# Mutations in a minibinder against a Lactococcus lactis methyltransferase

The target is a class I SAM-dependent methyltransferase from Lactococcus lactis.

Target sequence: MDIVLVIPEDSIILDLGTGHGLVLIKFASKISSEGHVTGIDLWKIGINPIIVLKHTTAFTGKNLENRSDLKTADMIELPFENKKYDFVTASMAIHNIKPKQNRYKALDEATRVLKTEGLLIY

Starting binder sequence: DFPFVFRPSRGIVLGLGSSSEEEVLREVAARMRRRRAAAGSDESDEAFERRVRDMLDMVRYLLRRYA

The predicted pose of the binder on its target:
């Protein structure tokens, strides 16, 4: 039995390792302007956050800028307070971190910024 | 679709009732393999199995740290 994920329109969401913003776009399209999606990355060679924002606008044909933003941040030390997010997403972002201790630190940071009843979706 | 979902108050959430660590790890690995088979990946078997090991390490950490 699969878990049915309900995404309230006012959800506050963090996307770790957002890259080209595919997950960010999906969640921003599900919420209203009462919610917000922040994507974070360290931006590897070939990924430009300005281009990611432009792709969000062009790809969807929707004004998602009023409910999303991008930040440069290291997920092993997130610049966010405790228990801020309803959802934290991390599609293929954490398991590649080296060394293993930094992977654990990223998991602890993701857990720290999640609300008690929030979900880390990997 | 997701290898796993984690809730700080509850632990790893896989859509089943309570599960042992072994059952959780087995299900996460099975989800990763099903997702790979459906996607038609060009990743080598060795690289994929490394990804599975690293994913299971993460799940094990969460279960032991926050269970």
């Amino acid at each position: 039995m699969d878990i049915v994920l309900v995404i309230p329109e006012d959800s506050i969401i963090l996307d770790l390792g957002t890259g080209h913003g595919l997950v960010l776009i999906k969640f921003a399209s599900k919420i209203s302007s009462e919610g917000h999606v922040t994507g974070i990355d360290l931006w590897k060679i070939g990924i430009n956050p300005i281009i990611v924002l432009k792709h969000t606008t062009a790809f969807t044909g929707k004004n998602l800028e009023n409910r999303s933003d991008l930040k440069t941040a290291d997920m092993i030390e997130l610049p966010f307070e405790n228990k801020k997010y309803d959802f934290v997403t991390a599609s293929m972002a954490i398991h590649n971190i080296k060394p293993k201790q930094n992977r654990y630190k990223a998991l602890d940071e993701a857990t720290r910024v999640l609300k008690t009843e929030g979900l880390l979706i990997y | 679709d997701f290898p796993f979902v984690f809730r700080p108050s509850r632990g790893i959430v896989l859509g089943l009732g309570s599960s042992s660590e072994e059952e959780v790890l087995r299900e996460v690995a099975a989800r990763m393999r099903r997702r790979r088979a459906a996607a038609g990946s060009d990743e080598s078997d060795e690289a994929f199995e490394r990804r599975v090991r690293d994913m299971l390490d993460m799940v094990r950490y969460l279960l032991r740290r926050y269970a």

All structures and outcomes here are computed predictions, and none comes from an experiment.

## 1. F6R and R35Y

The binder mutations F6R and R35Y are predicted to be strongly deleterious relative to the starting design, which stays the reference (the best design so far). R6 keeps the backbone hydrogen bond to target L120 but loses the phenylalanine's packing against T111 and L120, a patch that may suit a charge poorly. Binder position 35 loses only a marginal contact with target S91.

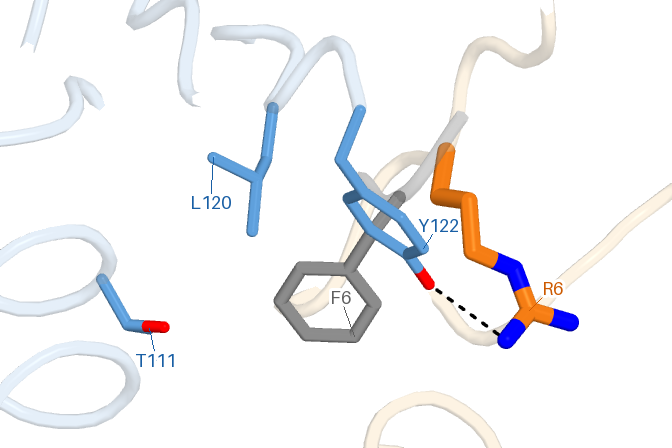
F6R near target T111, L120 and Y122, with the old side chain gray, the new one orange and target residues blue. These views use one predicted model apiece and draw its polar contacts as dashes; the text goes by what most predictions agree on, which may be fewer bonds.

## 2. L62I and Y66F

With L62I and Y66F, predicted affinity is lower. Both residues, in the binder's second helix, still pack against target L107 and T111, respectively. Removing the tyrosine hydroxyl eliminates a hydrogen bond to target D108, which may contribute.

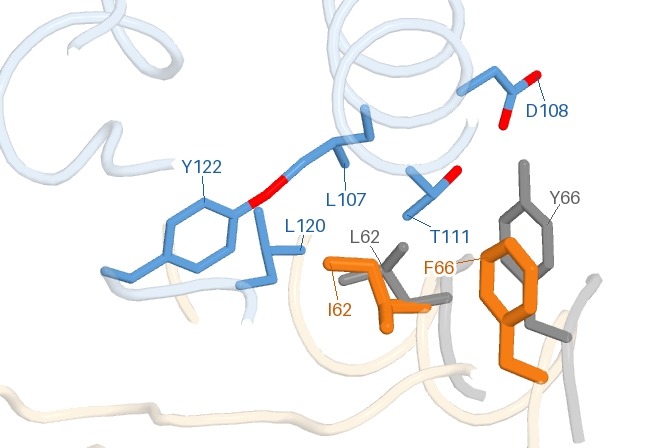
L62I and Y66F beside target L107, D108 and T111.

## 3. F2N and F6Y

F2N with F6Y is expected to hurt. Binder loop residue 2 gives up nonpolar contact with target L5 and I121 while gaining a hydrogen bond to the Y122 backbone, probably a poor exchange. Binder Y6 holds target L120 but loses T111.

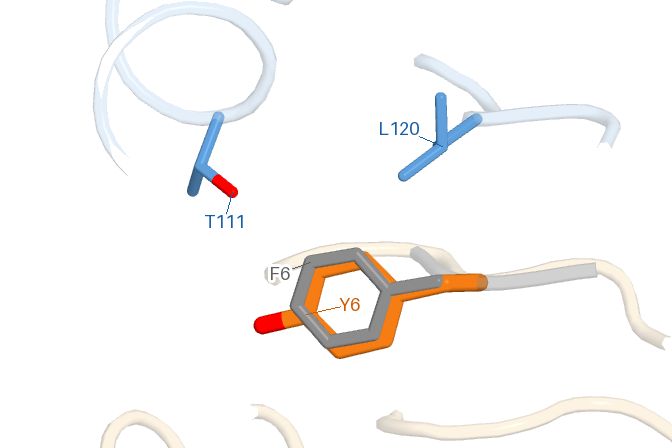
F6Y beside target T111 and L120.

## 4. L62F and Y66M

The L62F, Y66M mutant is inferior by the score. The larger F62 reaches target L120 as well as L107, but M66 retains neither the hydrogen bond to target D108 nor the packing on T111. These losses may outweigh the added contact.

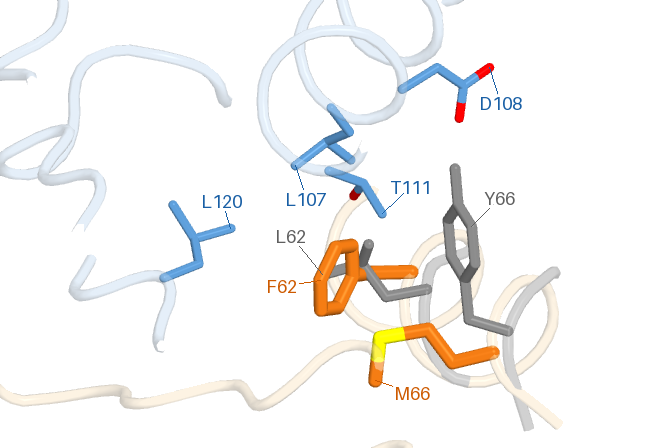
L62F and Y66M with target L107, D108, T111 and L120.

## 5. F2N and Y61M

Combining F2N with Y61M is expected to give a much weaker binder, and no reliable bound arrangement emerges. In the reference, binder Y61 lies against target Y104, L107 and D108 and hydrogen bonds to D108. Since F2N costs less alongside F6Y, losing this tyrosine plausibly adds to the damage.

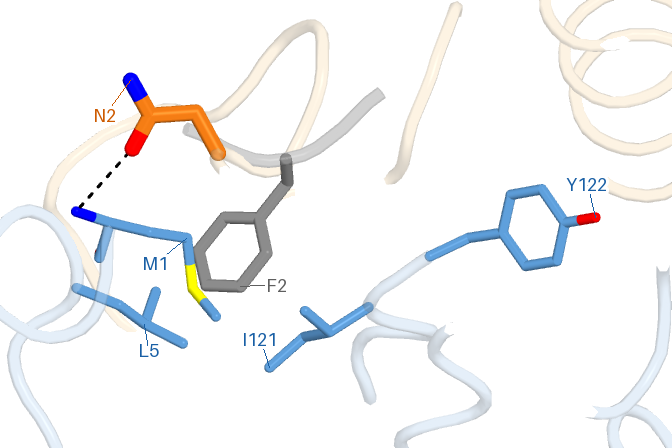
F2N near target M1, L5, I121 and Y122.

## 6. M55H and V59L

M55H with V59L is predicted to be beneficial, and the mutant becomes the reference. In the second helix, H55 keeps the contact with target Y122 and adds H95. Position 59 has no persistent target contact before or after, so any effect is probably indirect. Binder V5, L14 and L62 gain packing on target I121, L119 and L120, respectively, while binder F6 loses its packing.

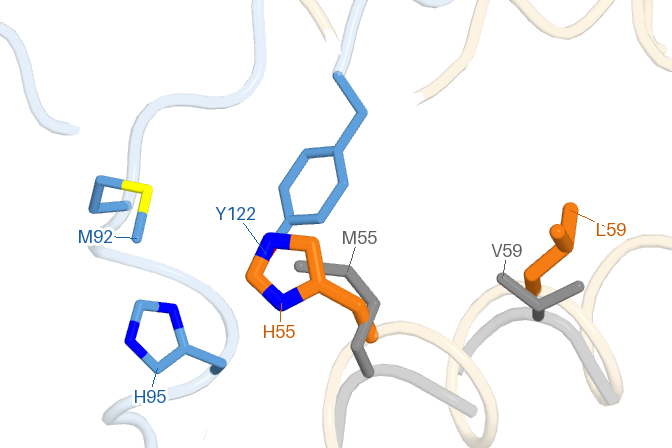
M55H and V59L with target M92, H95 and Y122.

## 7. F4L and Y66H

Predicted affinity falls with F4L and Y66H. In the binder's first strand, L4 preserves backbone pairing and packing with target Y122, whereas H66 loses the tyrosine's contacts with target D108 and T111. Binder F2 and V5 also lose contacts, suggesting that the smaller leucine may seat the strand less well.

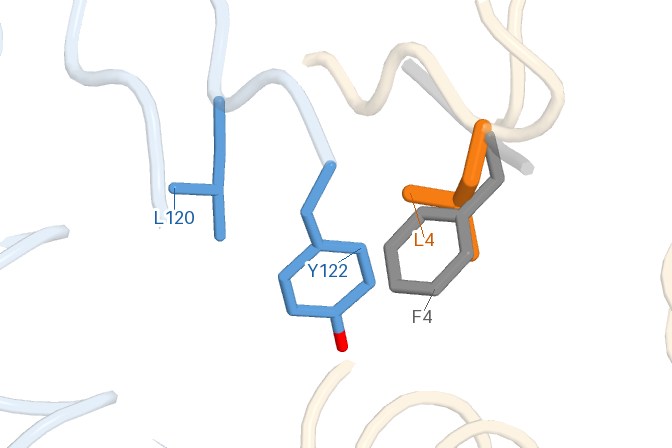
F4L beside target L120 and Y122.

## 8. P8S and R10A

P8S and R10A are together predicted to be deleterious. In the loop after the first strand, serine only grazes target T111 and L114, where proline packs, and alanine cannot form the arginine's salt bridge to target E117. Either loss could account for the decline.

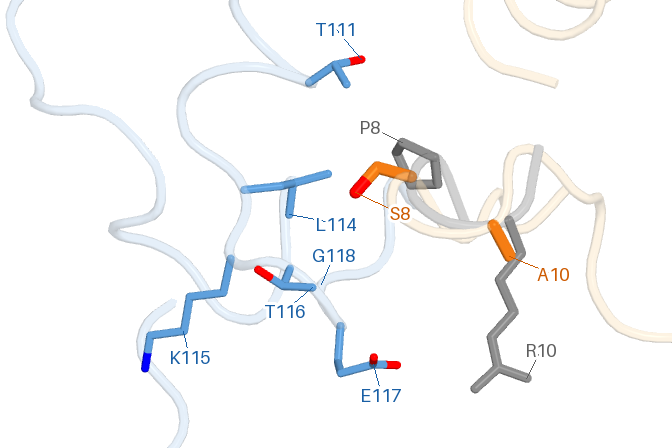
P8S and R10A near target T111, L114 and E117.

## 9. F4S and R65I

The F4S, R65I mutant is far inferior by the score and cannot be placed confidently on the target. In the reference, binder F4 rests on target Y122, while binder R65 hardly reaches target D108. Loss of the aromatic ring is thus the likelier cause, though it is not isolated.

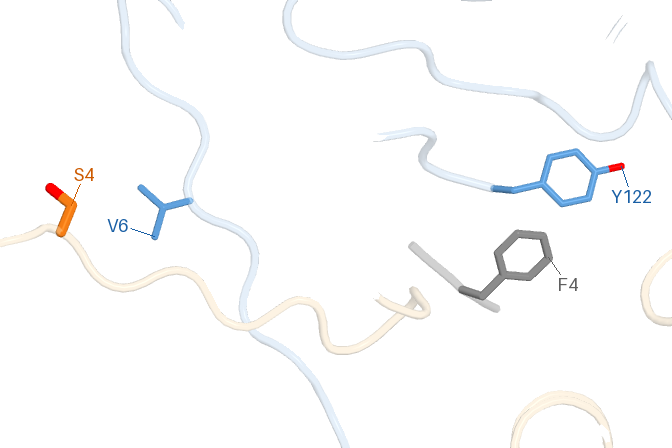
F4S, laid onto the reference pose, near target V6 and Y122.

## 10. P8Q and R10E

P8Q with R10E is expected to weaken binding. Q8 retains packing on target T111 and L114 and adds hydrogen bonds to the L114 and K115 backbone. E10, however, loses the salt bridge to target E117, and the like charges may repel.

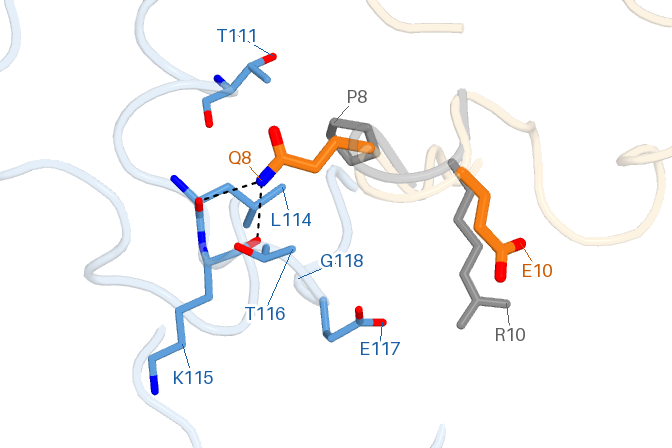
P8Q and R10E near target T111, L114, K115 and E117.

## 11. R10K and Y61N

Predicted affinity is much lower with R10K and Y61N, and the modelled complex is too uncertain to assign contacts. Lysine conserves the positive charge, whereas asparagine is probably too small and polar to replace tyrosine against target Y104 and L107.

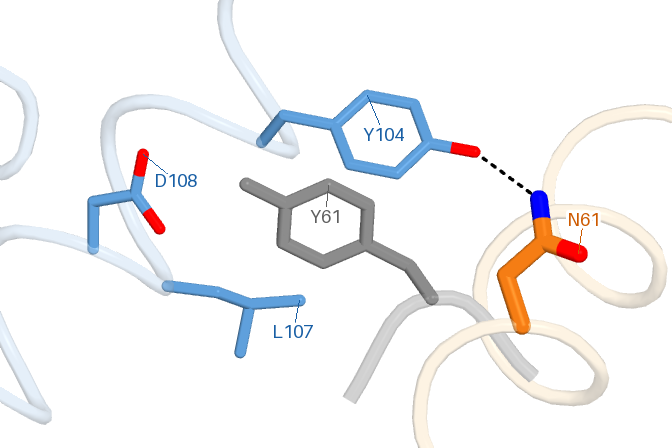
Y61N with target Y104, L107 and D108.

## 12. P8E and R10K

P8E with R10K is expected to hurt substantially. E8 touches target T111 but no longer L114, and K10 makes only glancing contact with target E117 in place of the salt bridge. Positive charge alone may be insufficient at position 10, or the new acid may disturb the loop.

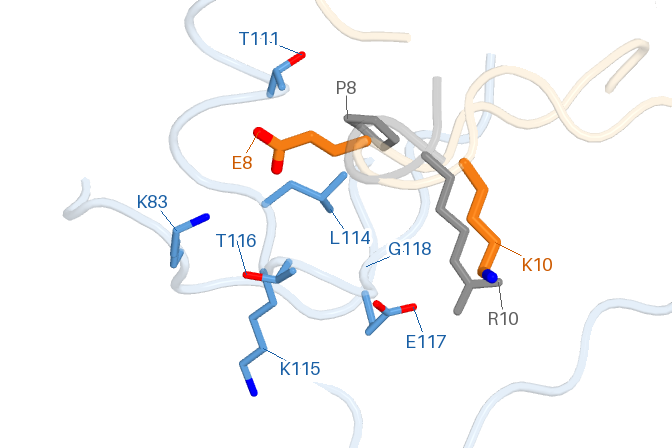
P8E and R10K near target T111, L114 and E117.

## 13. R50E and H55M

R50E with the reversion H55M is predicted to be neutral, so the reference stands. Position 50 has no lasting target contact in either form, and M55 keeps target Y122 but loses H95. Unless R50E compensates, this suggests that the retained V59L matters to the gain in mutant 6.

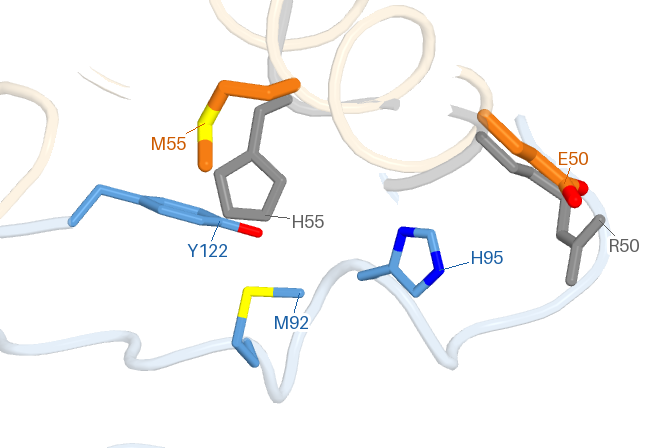
H55M and R50E with target M92, H95 and Y122.

## 14. R7N and R31P

The R7N, R31P mutant is expected to be a weaker binder. N7 still lies against target L119 and hydrogen bonds to E117, but the salt bridge is gone. P31 loses a hydrogen bond to the target M1 backbone and may also distort the binder's first helix.

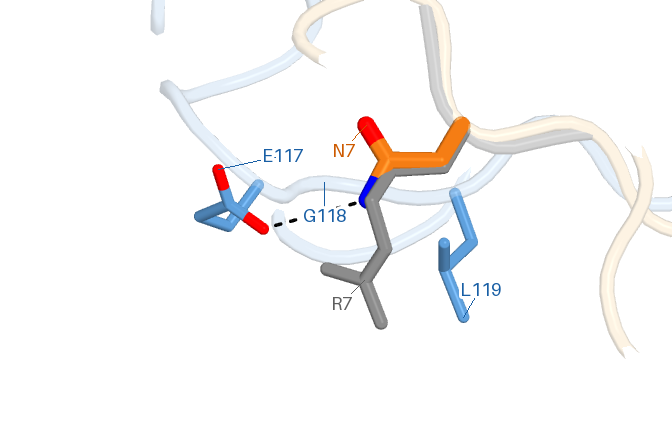
R7N beside target E117, G118 and L119.

## 15. F2S and V5T

F2S and V5T sharply lower predicted affinity. S2 offers a hydrogen bond to the target Y122 backbone in place of the ring's packing on F27, I121 and Y122. T5 keeps the contacts with target L119 and I121 but brings a hydroxyl to them. Both mutations plausibly erode hydrophobic burial.

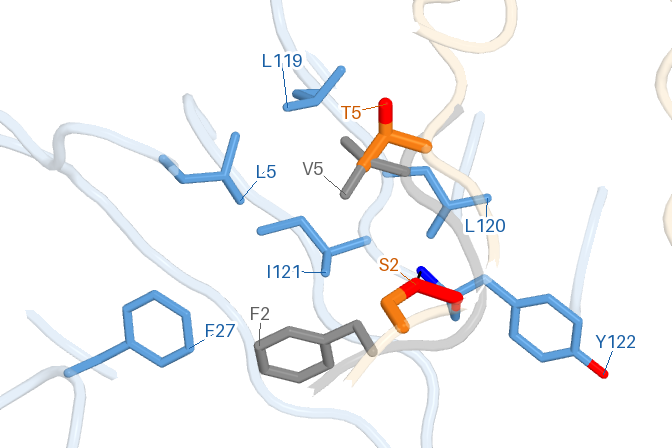
F2S and V5T with target F27, L119, I121 and Y122.

## 16. F4A and V5M

F4A with V5M is predicted to be highly deleterious. A4 maintains backbone pairing with target Y122 but no longer packs against it, while M5 adds target I3 to L119 and I121. Binder R7 also loses its salt bridge to target E117. Together with mutants 7 and 9, this suggests that position 4 needs its ring.

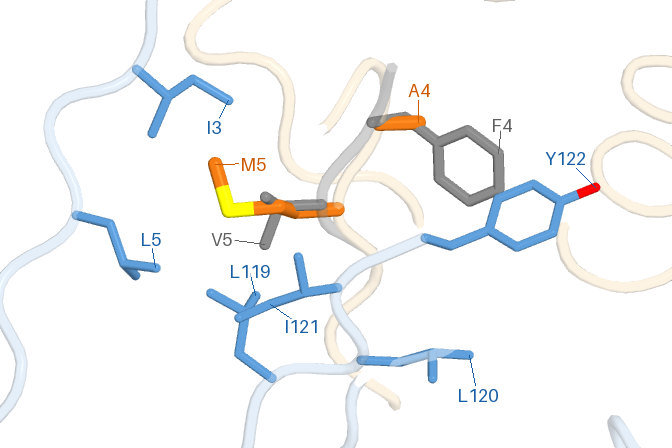
F4A and V5M near target I3, L119, I121 and Y122.

## 17. P3I and Y66H

Predicted affinity is higher with P3I and Y66H, and both enter the reference. Binder I3 forms a backbone hydrogen bond with target Y122, which proline only brushes; unlike proline, isoleucine has an amide hydrogen available for strand pairing. H66 keeps target T111 but loses the hydrogen bond to D108, and binder D57 gains contacts with target R103 and Y104. Because Y66H also occurs in the inferior mutant 7, P3I is the likelier contributor, although neither is tested alone.

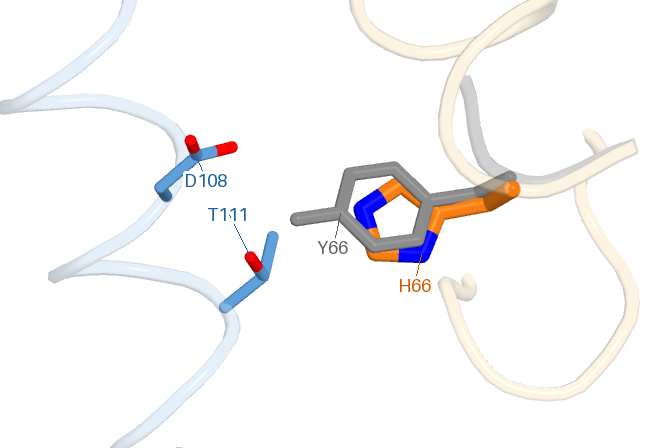
Y66H beside target D108 and T111.

## 18. I3L and F6K

I3L with F6K is expected to bind far more weakly, and its position on the target is uncertain. In the reference, these residues pair with the backbone of target Y122 and L120. I3L is conservative, whereas F6K, like F6R, introduces a charge that may unsettle the strand.

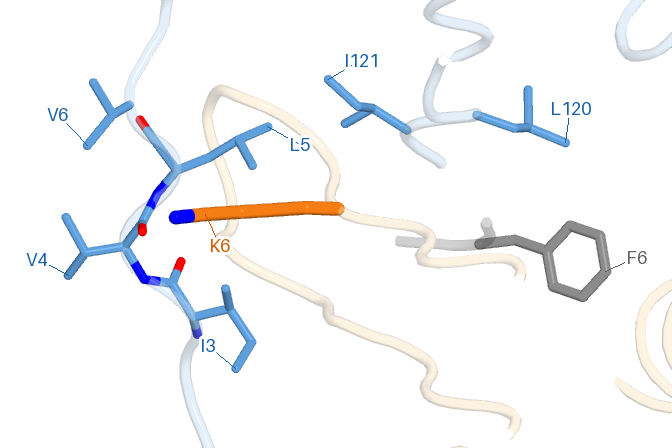
F6K, laid onto the reference pose, near target L5, L120 and I121.

## 19. H55L and D57E

H55L and D57E leave predicted affinity about unchanged and are not carried forward. L55 contacts target M92, H95 and Y122, as histidine does. E57 keeps the salt bridge to target R103 and the hydrogen bond to Y104 but loses the bridge to K100. Both positions appear to tolerate some variation.

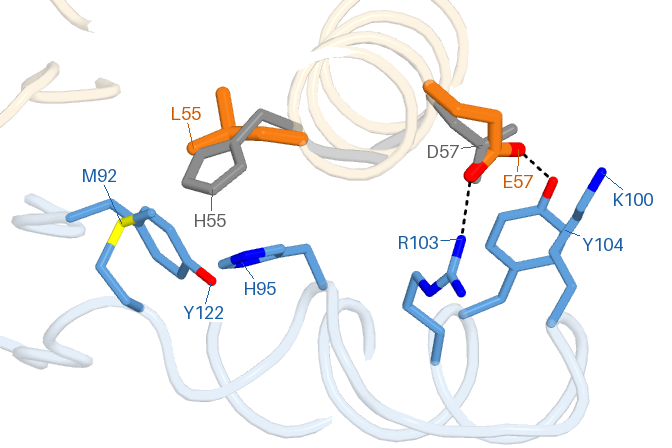
H55L and D57E with target M92, H95, K100, R103, Y104 and Y122.

## Final design and target preferences

The best design is mutant 17, which carries P3I, M55H, V59L and Y66H. It is far superior to the start by the score, and its interface is predicted with confidence.

Final binder sequence: DFIFVFRPSRGIVLGLGSSSEEEVLREVAARMRRRRAAAGSDESDEAFERRVRDHLDMLRYLLRRHA

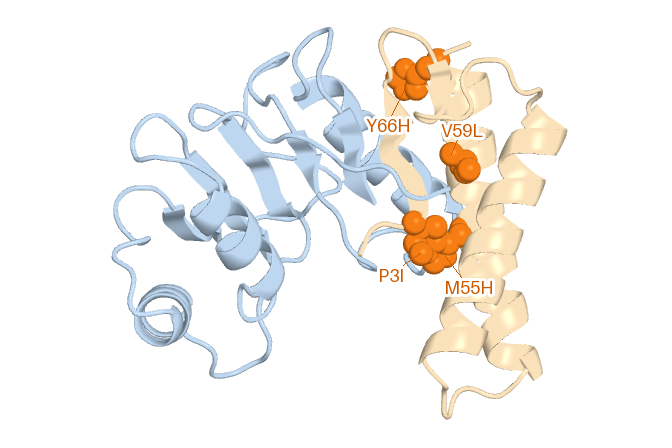
The final complex, with the target pale blue, the binder pale orange and side chains that differ from the start as orange spheres.

The predictions favor a binder strand that pairs with target L120 and Y122, supported by a loop and a helix. Because mutations come in pairs, individual preferences are inferred. In and beside the strand, the favored pattern is phenylalanine at 2, 4 and 6, valine at 5, and a residue capable of backbone pairing, such as isoleucine, at 3. Binder R7 and R10 complement target E117, while binder P8 fits against target T111 and L114.

On the helix, the models favor tyrosine at 61 against target Y104, L107 and D108, with nonpolar binder M58 and L62 also covering L107. Acids at binder 54 and 57 meet the basic patch around target R103. Leucine at 59 may help indirectly, and position 55 accepts histidine, methionine or leucine.

The predictions disfavor small or polar replacements for binder F2 and F4, positive charge at 6, loss of Y61, and replacement of R7, P8 or R10. A new hydrogen bond does not appear to repay lost hydrophobic packing or a lost salt bridge.